The surface we are looking at is mostly helical, and it belongs to a bacterial protein of the rubrerythrin family, possibly just one of its domains. Aromatic and aliphatic side chains lie here among charged ones, and a 94-residue minibinder covers them with its second and third helices and the loop between.

Here is the target: MTEFKGSKTEANLQTAFAGESQARNKYDYFASKAKKEGYEQIAAIFQETALNEKEHAKLWFKHLQGGSIHDTADNLRQAYEGE

And here is the starting binder: SNFSEEAILAVAESPEVAELLRGMAEVVEEARKIVSAIIGSPLREEAKDAVLDFIDDHIIIFEYYKERLSGEAARRFVQGMIEELRRLAEELRS

In silico complex, binder last:
Amino acid sequence: MTEFKGSKTEANLQTAFAGESQARNKYDYFASKAKKEGYEQIAAIFQETALNEKEHAKLWFKHLQGGSIHDTADNLRQAYEGE
Amino acid sequence: SNFSEEAILAVAESPEVAELLRGMAEVVEEARKIVSAIIGSPLREEAKDAVLDFIDDHIIIFEYYKERLSGEAARRFVQGMIEELRRLAEELRS
């Protein structure tokens, strides 16, 4: 088992969480653009997805912070939040 | 769908695992809706990279949790969701 800190797994997970944060902004942008171009149904799907992703990110972080599955999440959070 | 609440409850060994799998299934359904909505529209090429990034980021998250699940049935359930996300990404790229 590779050490988690500095590992490929840690770097990939950091990239994914950063991507989650940026995806909400991108979806709001595409929702606005789609609405201006008359694609109301597509705009609604992007808006709904952006809202849901906020709740999903909370879920991922909850289980990283030592929910029933892992203690590695607490270490990752502490390393990046300085806690 | 094949990631229904009934299927989740059949494989989840705890309420916490059920909560996690439910969130994952919601992401898969969102990905299905987005890809279905854009693939035949003029917005496809503009949104393609953002939607692929969304899918790829969740595959990474799902693989992390799959590796840490203790139950074999739960791990296979997550693998099925990863495979569906991969299928959607391939459809969008094609």

Every structure and outcome we discuss is computed, so better and worse refer to predictions, never to measured affinities. A script chooses the substitutions, all in the binder, and each variant is built on and compared with the best design so far, which we call the baseline.

## Variant 1: L20S+G23L

We begin on the binder's second helix with L20S+G23L. Leu20 rests on the target's Trp60 and His63, while Gly23 only grazes the target's His56, Leu59 and Trp60.

This variant is predicted to bind worse, so we set it aside. The new leucine packs against all of those neighbors of Gly23, and the serine hydrogen-bonds to His63. But position 20 leaves Trp60, and the binder's Glu19 loses its hold on the target's Leu59, Lys62 and His63. Lost packing or crowding could be responsible.

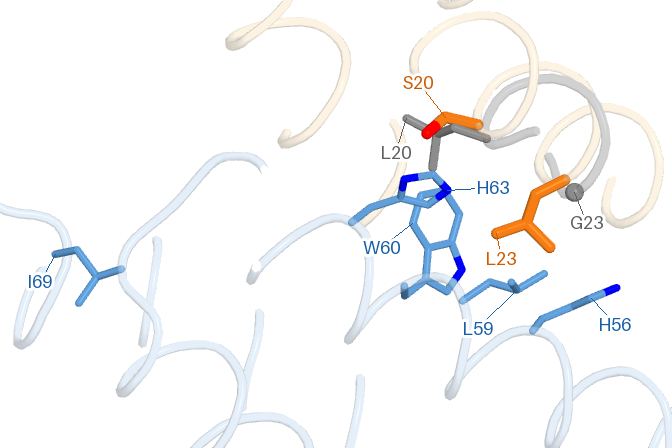
G23L and L20S beside the target's His56, Leu59, Trp60 and His63, with old side chains in gray, new ones in orange and target residues in blue. The close-ups each come from a single predicted structure, whose polar contacts are dashed; the discussion ignores those that don't recur across predictions.

## Variant 2: I34R+L43Q

Next is I34R+L43Q. Ile34, on the second helix, contacts the target's Tyr27, Phe46 and Thr49, and Leu43, in the loop, contacts the target's Ala34, Tyr39 and Ile42.

The resulting binder is expected to be far looser than the baseline, and it cannot be placed reliably on the target. Both substitutions bring polar groups into a largely hydrophobic patch, a plausible cost, though we cannot divide the blame.

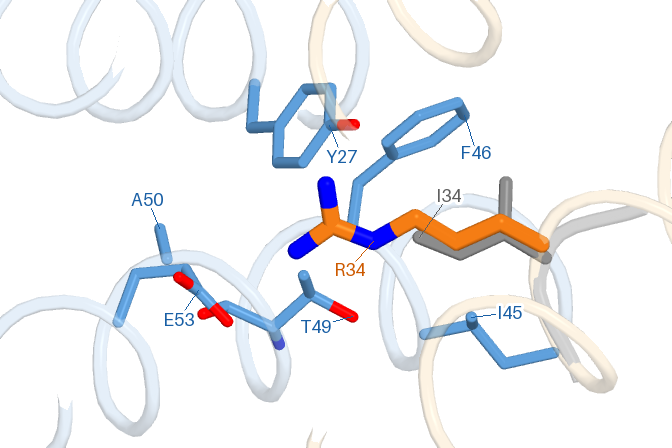
I34R overlaid on the earlier design's pose, near the target's Tyr27, Ile45, Phe46 and Thr49.

## Variant 3: K33R

K33R changes a lysine on the second helix that hardly reaches the target's Ile45.

The modelled complex holds about as tightly as the baseline, and we keep the lysine. Arginine does form a salt bridge with the target's Glu48. Exposed ion pairs compete with water, which may be why this one adds so little.

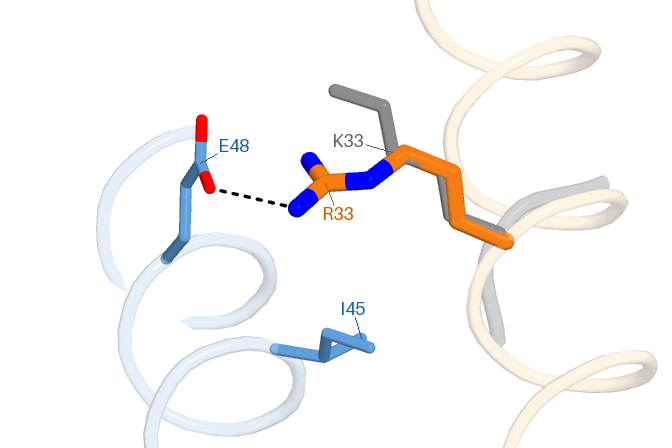
K33R with the target's Ile45 and Glu48.

## Variant 4: E19L+I60M+F62Y+L69Q

Now consider E19L+I60M+F62Y+L69Q. Glu19 lies against the target's Leu59, with a salt bridge to its Lys62 and a hydrogen bond to its His63. On the third helix, Ile60 meets the target's Asn12 and Ala16, and Phe62 meets its Trp60. The binder's Leu69, in a loop, has no lasting contact.

Predicted binding deteriorates sharply, and no dependable pose emerges. Leucine cannot make the polar bonds of Glu19, but any of the other changes may contribute.

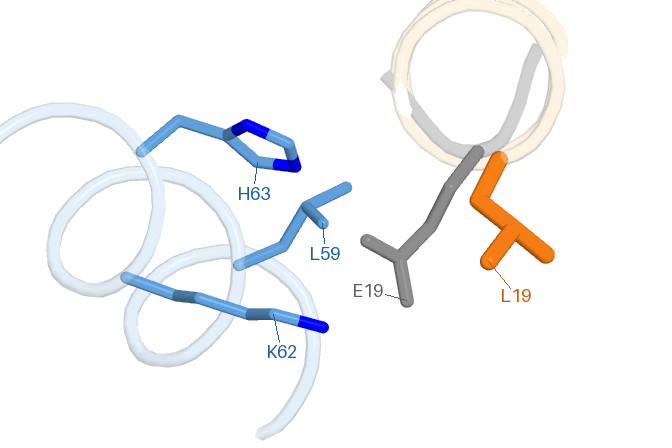
E19L laid onto the earlier design's pose, beside the target's Leu59, Lys62 and His63.

## Variant 5: E26R

With E26R we replace a glutamate on the second helix that hydrogen-bonds to the target's His56.

The computed verdict is a large loss, again without a trustworthy pose. This time the substitution stands alone. The histidine presumably suits a hydrogen-bond acceptor, and arginine offers a bulkier, positively charged donor.

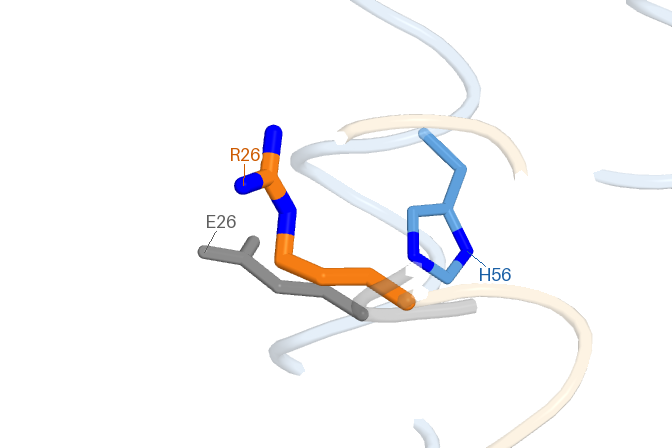
E26R next to the target's His56.

## Variant 6: D57R

On the third helix, D57R replaces an aspartate that packs against the target's Ala16.

The predicted outlook is positive, and this becomes our baseline. Arginine keeps the Ala16 contact, hydrogen-bonds to the target's Tyr27 and forms a salt bridge with its Glu53. With the target's Glu20 also nearby, a long positive side chain probably suits this acidic spot better than a short negative one. The gain comes even though the binder's Asp53 and His58 lose their polar bonds to the target's Lys26 and Glu20, respectively.

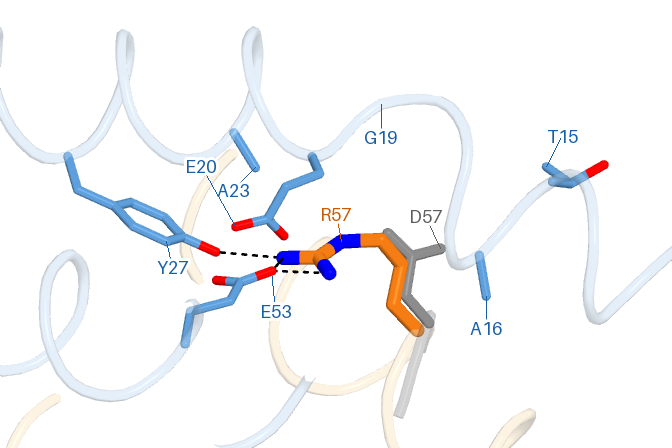
D57R among the target's Ala16, Glu20, Tyr27 and Glu53.

## Variant 7: I34K+A37G+S41Q+A50G

Here we have I34K+A37G+S41Q+A50G. In the current baseline, Ile34 sits on the target's Ile45, Phe46 and Thr49. The binder's Ala37 and Ser41 skim the target's Ile42, and its Ala50, on the third helix, touches the target's Lys26 and Phe30.

This variant is predicted to bind far worse. Lys34 hydrogen-bonds to Thr49 but leaves Phe46, as does the binder's Val51. Gly50 trades its packing for a backbone hydrogen bond to the target's Tyr27. A charge beside the hydrophobic patch may hurt, and so may the glycines, which tend to destabilize helices.

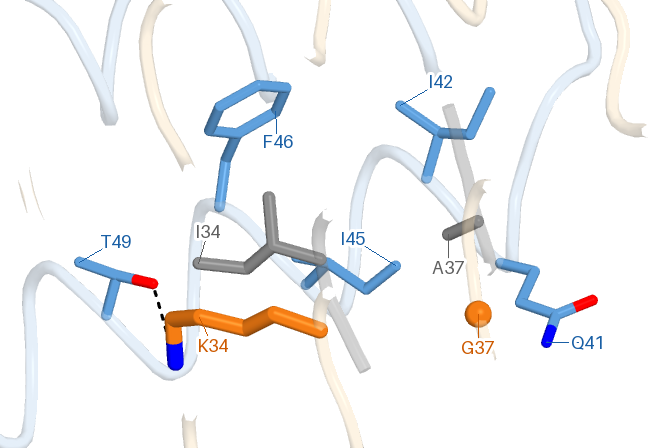
I34K and A37G near the target's Ile42, Ile45, Phe46 and Thr49.

## Variant 8: P42E+F54Y

In P42E+F54Y, the loop's Pro42 starts out against the target's Tyr39, and the third helix's Phe54 against the target's Tyr27 and Thr49.

The result is a looser binder than the baseline, according to the prediction. Glu42 hydrogen-bonds to Tyr39, and Tyr54 keeps the old contacts while reaching the target's Glu53. These contacts do not explain the loss, though the loop may miss the rigidity of proline.

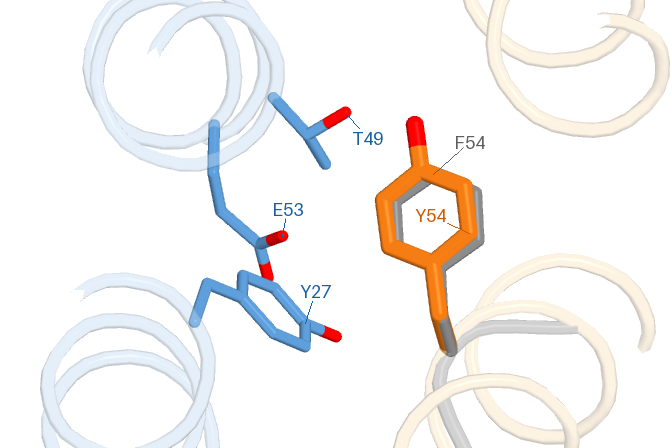
F54Y with the target's Tyr27, Thr49 and Glu53.

## Variant 9: I34A

I34A shortens the binder side chain that lies on the target's Ile45, Phe46 and Thr49.

The complex is expected to be about as tight as before, so the baseline stands. Of those partners, alanine retains only Phe46. Apparently bulk is dispensable here, which suggests that the arginine and lysine variants suffered from the added charge or from their accompanying substitutions.

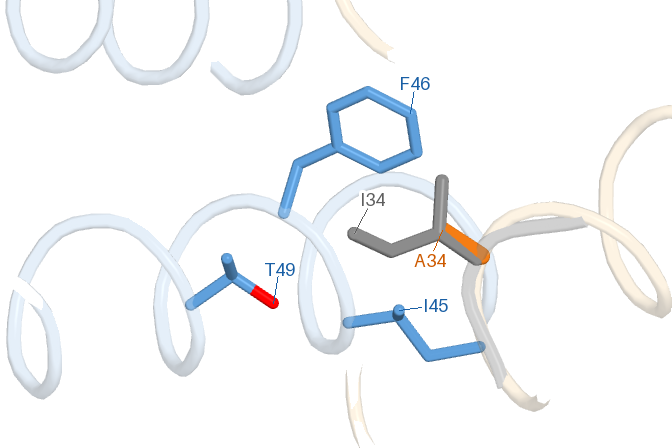
I34A facing the target's Ile45, Phe46 and Thr49.

## Variant 10: L20Y+E30R+R57M+Y65W

L20Y+E30R+R57M+Y65W spans both helices. Leu20 covers the target's Trp60 and His63, Glu30 hydrogen-bonds to its Asn52, and Arg57 bonds to its Tyr27 and Glu53. The binder's Tyr65 packs on the target's Trp60, His63 and Leu64 and hydrogen-bonds to the Trp60 backbone.

Modelled binding falls steeply. Arg30 gains a salt bridge to the target's Glu48 and Tyr20 reaches its Leu59, but Met57 gives up the arginine's polar bonds, and Trp65 loses Leu64 and the backbone bond. Removing the helpful charge at 57 is a reasonable suspect, though nothing isolates it.

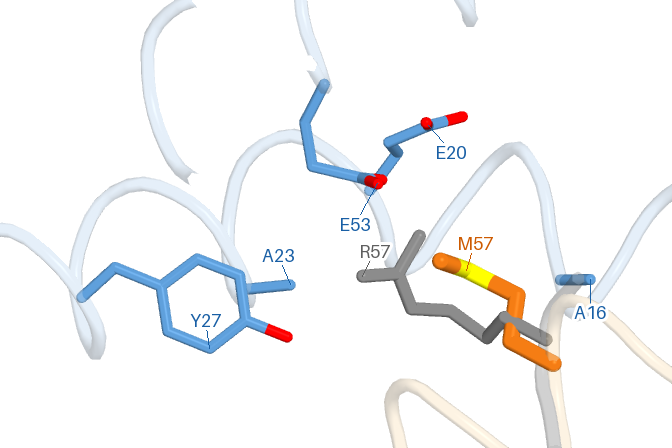
R57M near the target's Ala16, Glu20, Tyr27 and Glu53.

## Variant 11: V27N

V27N concerns a valine on the second helix that nestles against the target's His56 and Trp60.

The prediction returns a heavy loss, with no convincing placement of the binder. Asparagine is similar in size but polar, and an amide is probably costly to bury against these rings.

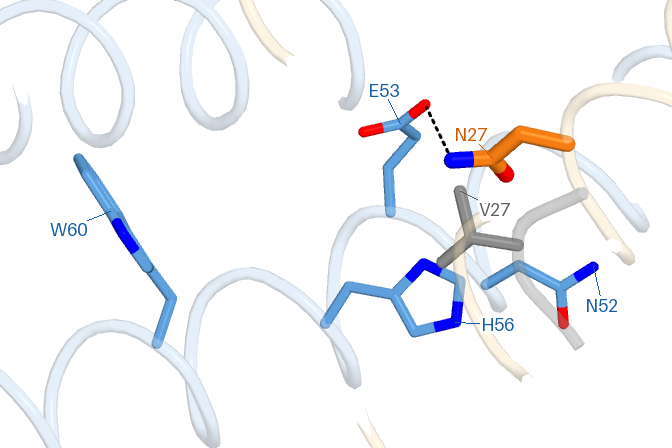
V27N beside the target's His56 and Trp60.

## Variant 12: Y64F

Y64F removes the hydroxyl from a tyrosine on the third helix that contacts the target's Thr9, Leu13 and Leu64.

The computed outlook is neutral, and tyrosine stays. Phenylalanine keeps those contacts and adds the target's Phe4 and Ile69. The ring seems to do the work, with little need for the hydroxyl.

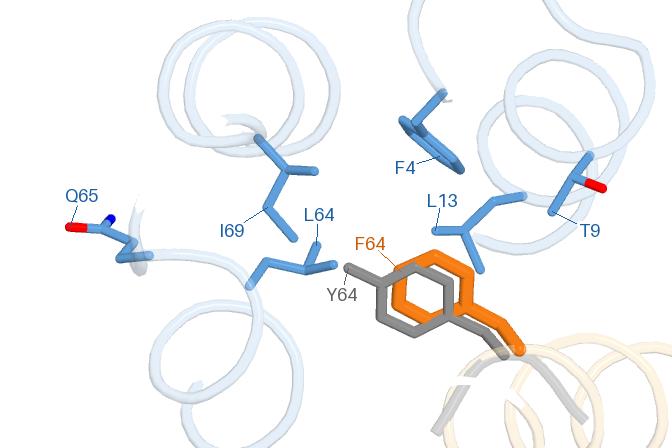
Y64F among the target's Phe4, Thr9, Leu13, Leu64 and Ile69.

## Variant 13: I34M+Y65F

I34M+Y65F revisits familiar positions. Ile34 rests on the target's Ile45, Phe46 and Thr49, and Tyr65 on its Trp60, His63 and Leu64, with a hydrogen bond to the Trp60 backbone.

This variant is predicted to bind better, and we carry both substitutions forward. Each new residue packs against the same partners as before, although Phe65 cannot make the hydrogen bond, and the binder's Arg57 now touches the target's Glu20. A closer nonpolar fit is possible, but the contacts offer no clear explanation, and neither change can claim the credit.

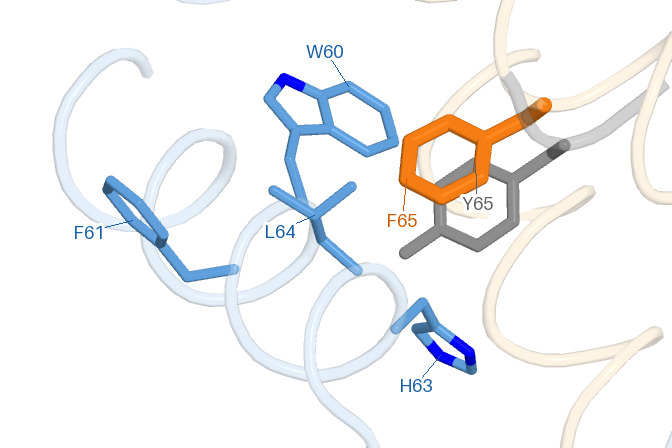
Y65F against the target's Trp60, His63 and Leu64.

## Variant 14: E30R+K33R+E46A+A50L

We turn to E30R+K33R+E46A+A50L. Glu30 hydrogen-bonds to the target's Asn52, and the binder's Lys33 leans on the target's Ile45. On the third helix, Glu46 forms a salt bridge with the target's own Lys33, and both Glu46 and Ala50 touch the target's Phe30.

The resulting binder is expected to be tighter, and it becomes the baseline. Both arginines pair with the target's Glu48, and Arg30 also hydrogen-bonds to the Ile45 backbone. Ala46 gives up the salt bridge, while Leu50 spreads across the target's Lys26, Tyr27, Phe30 and Phe46. Filling that aromatic patch and complementing Glu48 may both help. Remember, though, that K33R alone was neutral and E30R appeared in a much weaker prediction, so the credit belongs to the combination.

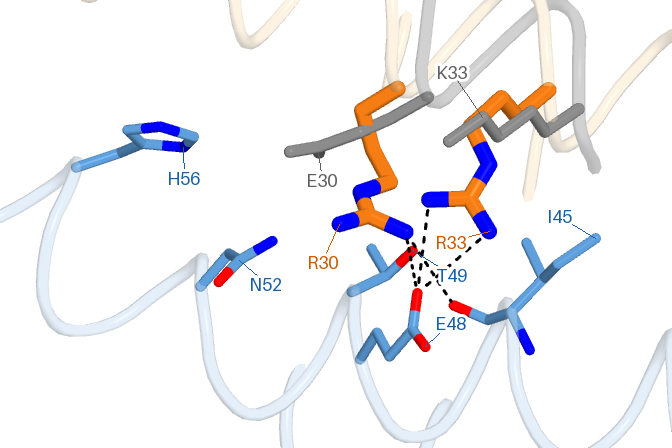
E30R and K33R near the target's Ile45, Glu48, Thr49 and Asn52.

## Variant 15: I61E

I61E alters a residue on the third helix that packs against the target's Leu13 and Trp60.

The modelled complex is less tight than the baseline. Glutamate keeps both contacts and even hydrogen-bonds to Trp60, but it lies close to the target's Glu20. Repulsion and the burial of a charge likely outweigh the new bond.

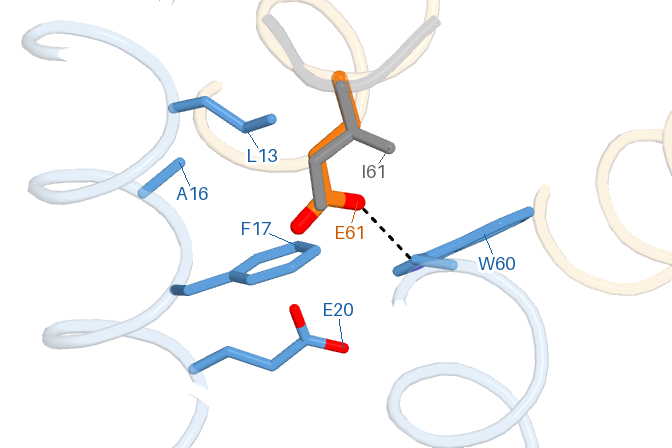
I61E with the target's Leu13, Glu20 and Trp60.

## Variant 16: E16M+G23S+E26Y+F65L

In E16M+G23S+E26Y+F65L, Glu16 only brushes the target's His63, and Gly23 its His56, Leu59 and Trp60. Glu26 hydrogen-bonds to His56, and Phe65 covers the target's Trp60, His63 and Leu64.

Binding is predicted to deteriorate, so none of these is kept. Met16 packs on His63, Ser23 bonds to Trp60, and Tyr26 bonds to the target's Asn52 instead of His56. Meanwhile Leu65 loses His63, the binder's Glu19 loses its polar bonds, and its Leu20 slips off Trp60. Glu19 also let go when Gly23 became leucine, hinting that a side chain at 23 displaces this helix.

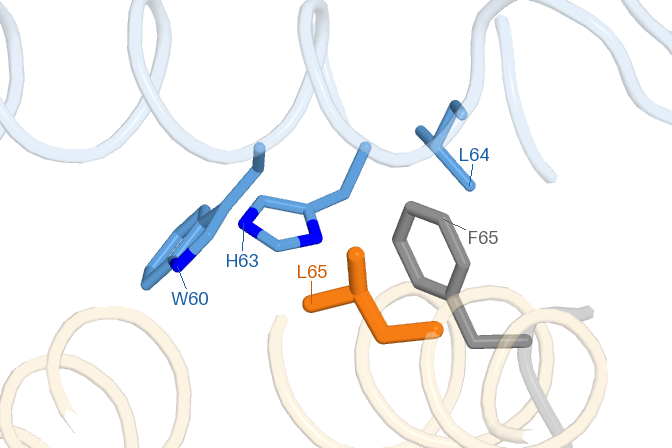
F65L beside the target's Trp60, His63 and Leu64.

## What this target wants

The best design overall is variant 14, which carries E30R+K33R+I34M+E46A+A50L+D57R+Y65F. It is predicted to bind far better than the starting design, with a confidently modelled interface.

Its sequence is: SNFSEEAILAVAESPEVAELLRGMAEVVERARRMVSAIIGSPLREAAKDLVLDFIDRHIIIFEYFKERLSGEAARRFVQGMIEELRRLAEELRS

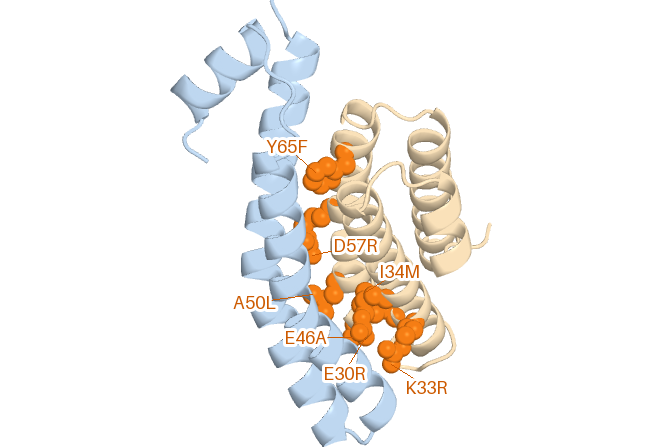
The whole final complex, with the target in pale blue, the binder in pale orange and side chains that differ from the start as orange spheres.

The predictions favor nonpolar cover over two regions. Around the target's Trp60, the binder supplies Leu20, Met24, Val27, Ile61, Phe62 and Phe65, with the clearest evidence at 27 and 61. Around the target's Tyr27, Phe30 and Phe46, it supplies Met34, Ile38, Leu43, Leu50, Val51 and Phe54. Binder position 34 tolerates alanine, and position 64 accepts tyrosine or phenylalanine.

Among the binder's charges, the predictions most clearly favor arginine at 57, facing the target's Glu53, and glutamate at 26, facing its His56. Arginines at 30 and 33 opposite the target's Glu48, and Glu19 opposite its Lys62 and His63, have support only in combinations.

They argue against asparagine at binder position 27, glutamate at 61 and arginine at 26, and more tentatively against a positive charge at 34 or anything larger than glycine at 23. Above all, they favor preserving hydrophobic packing and matching the local charge over simply adding a hydrogen bond.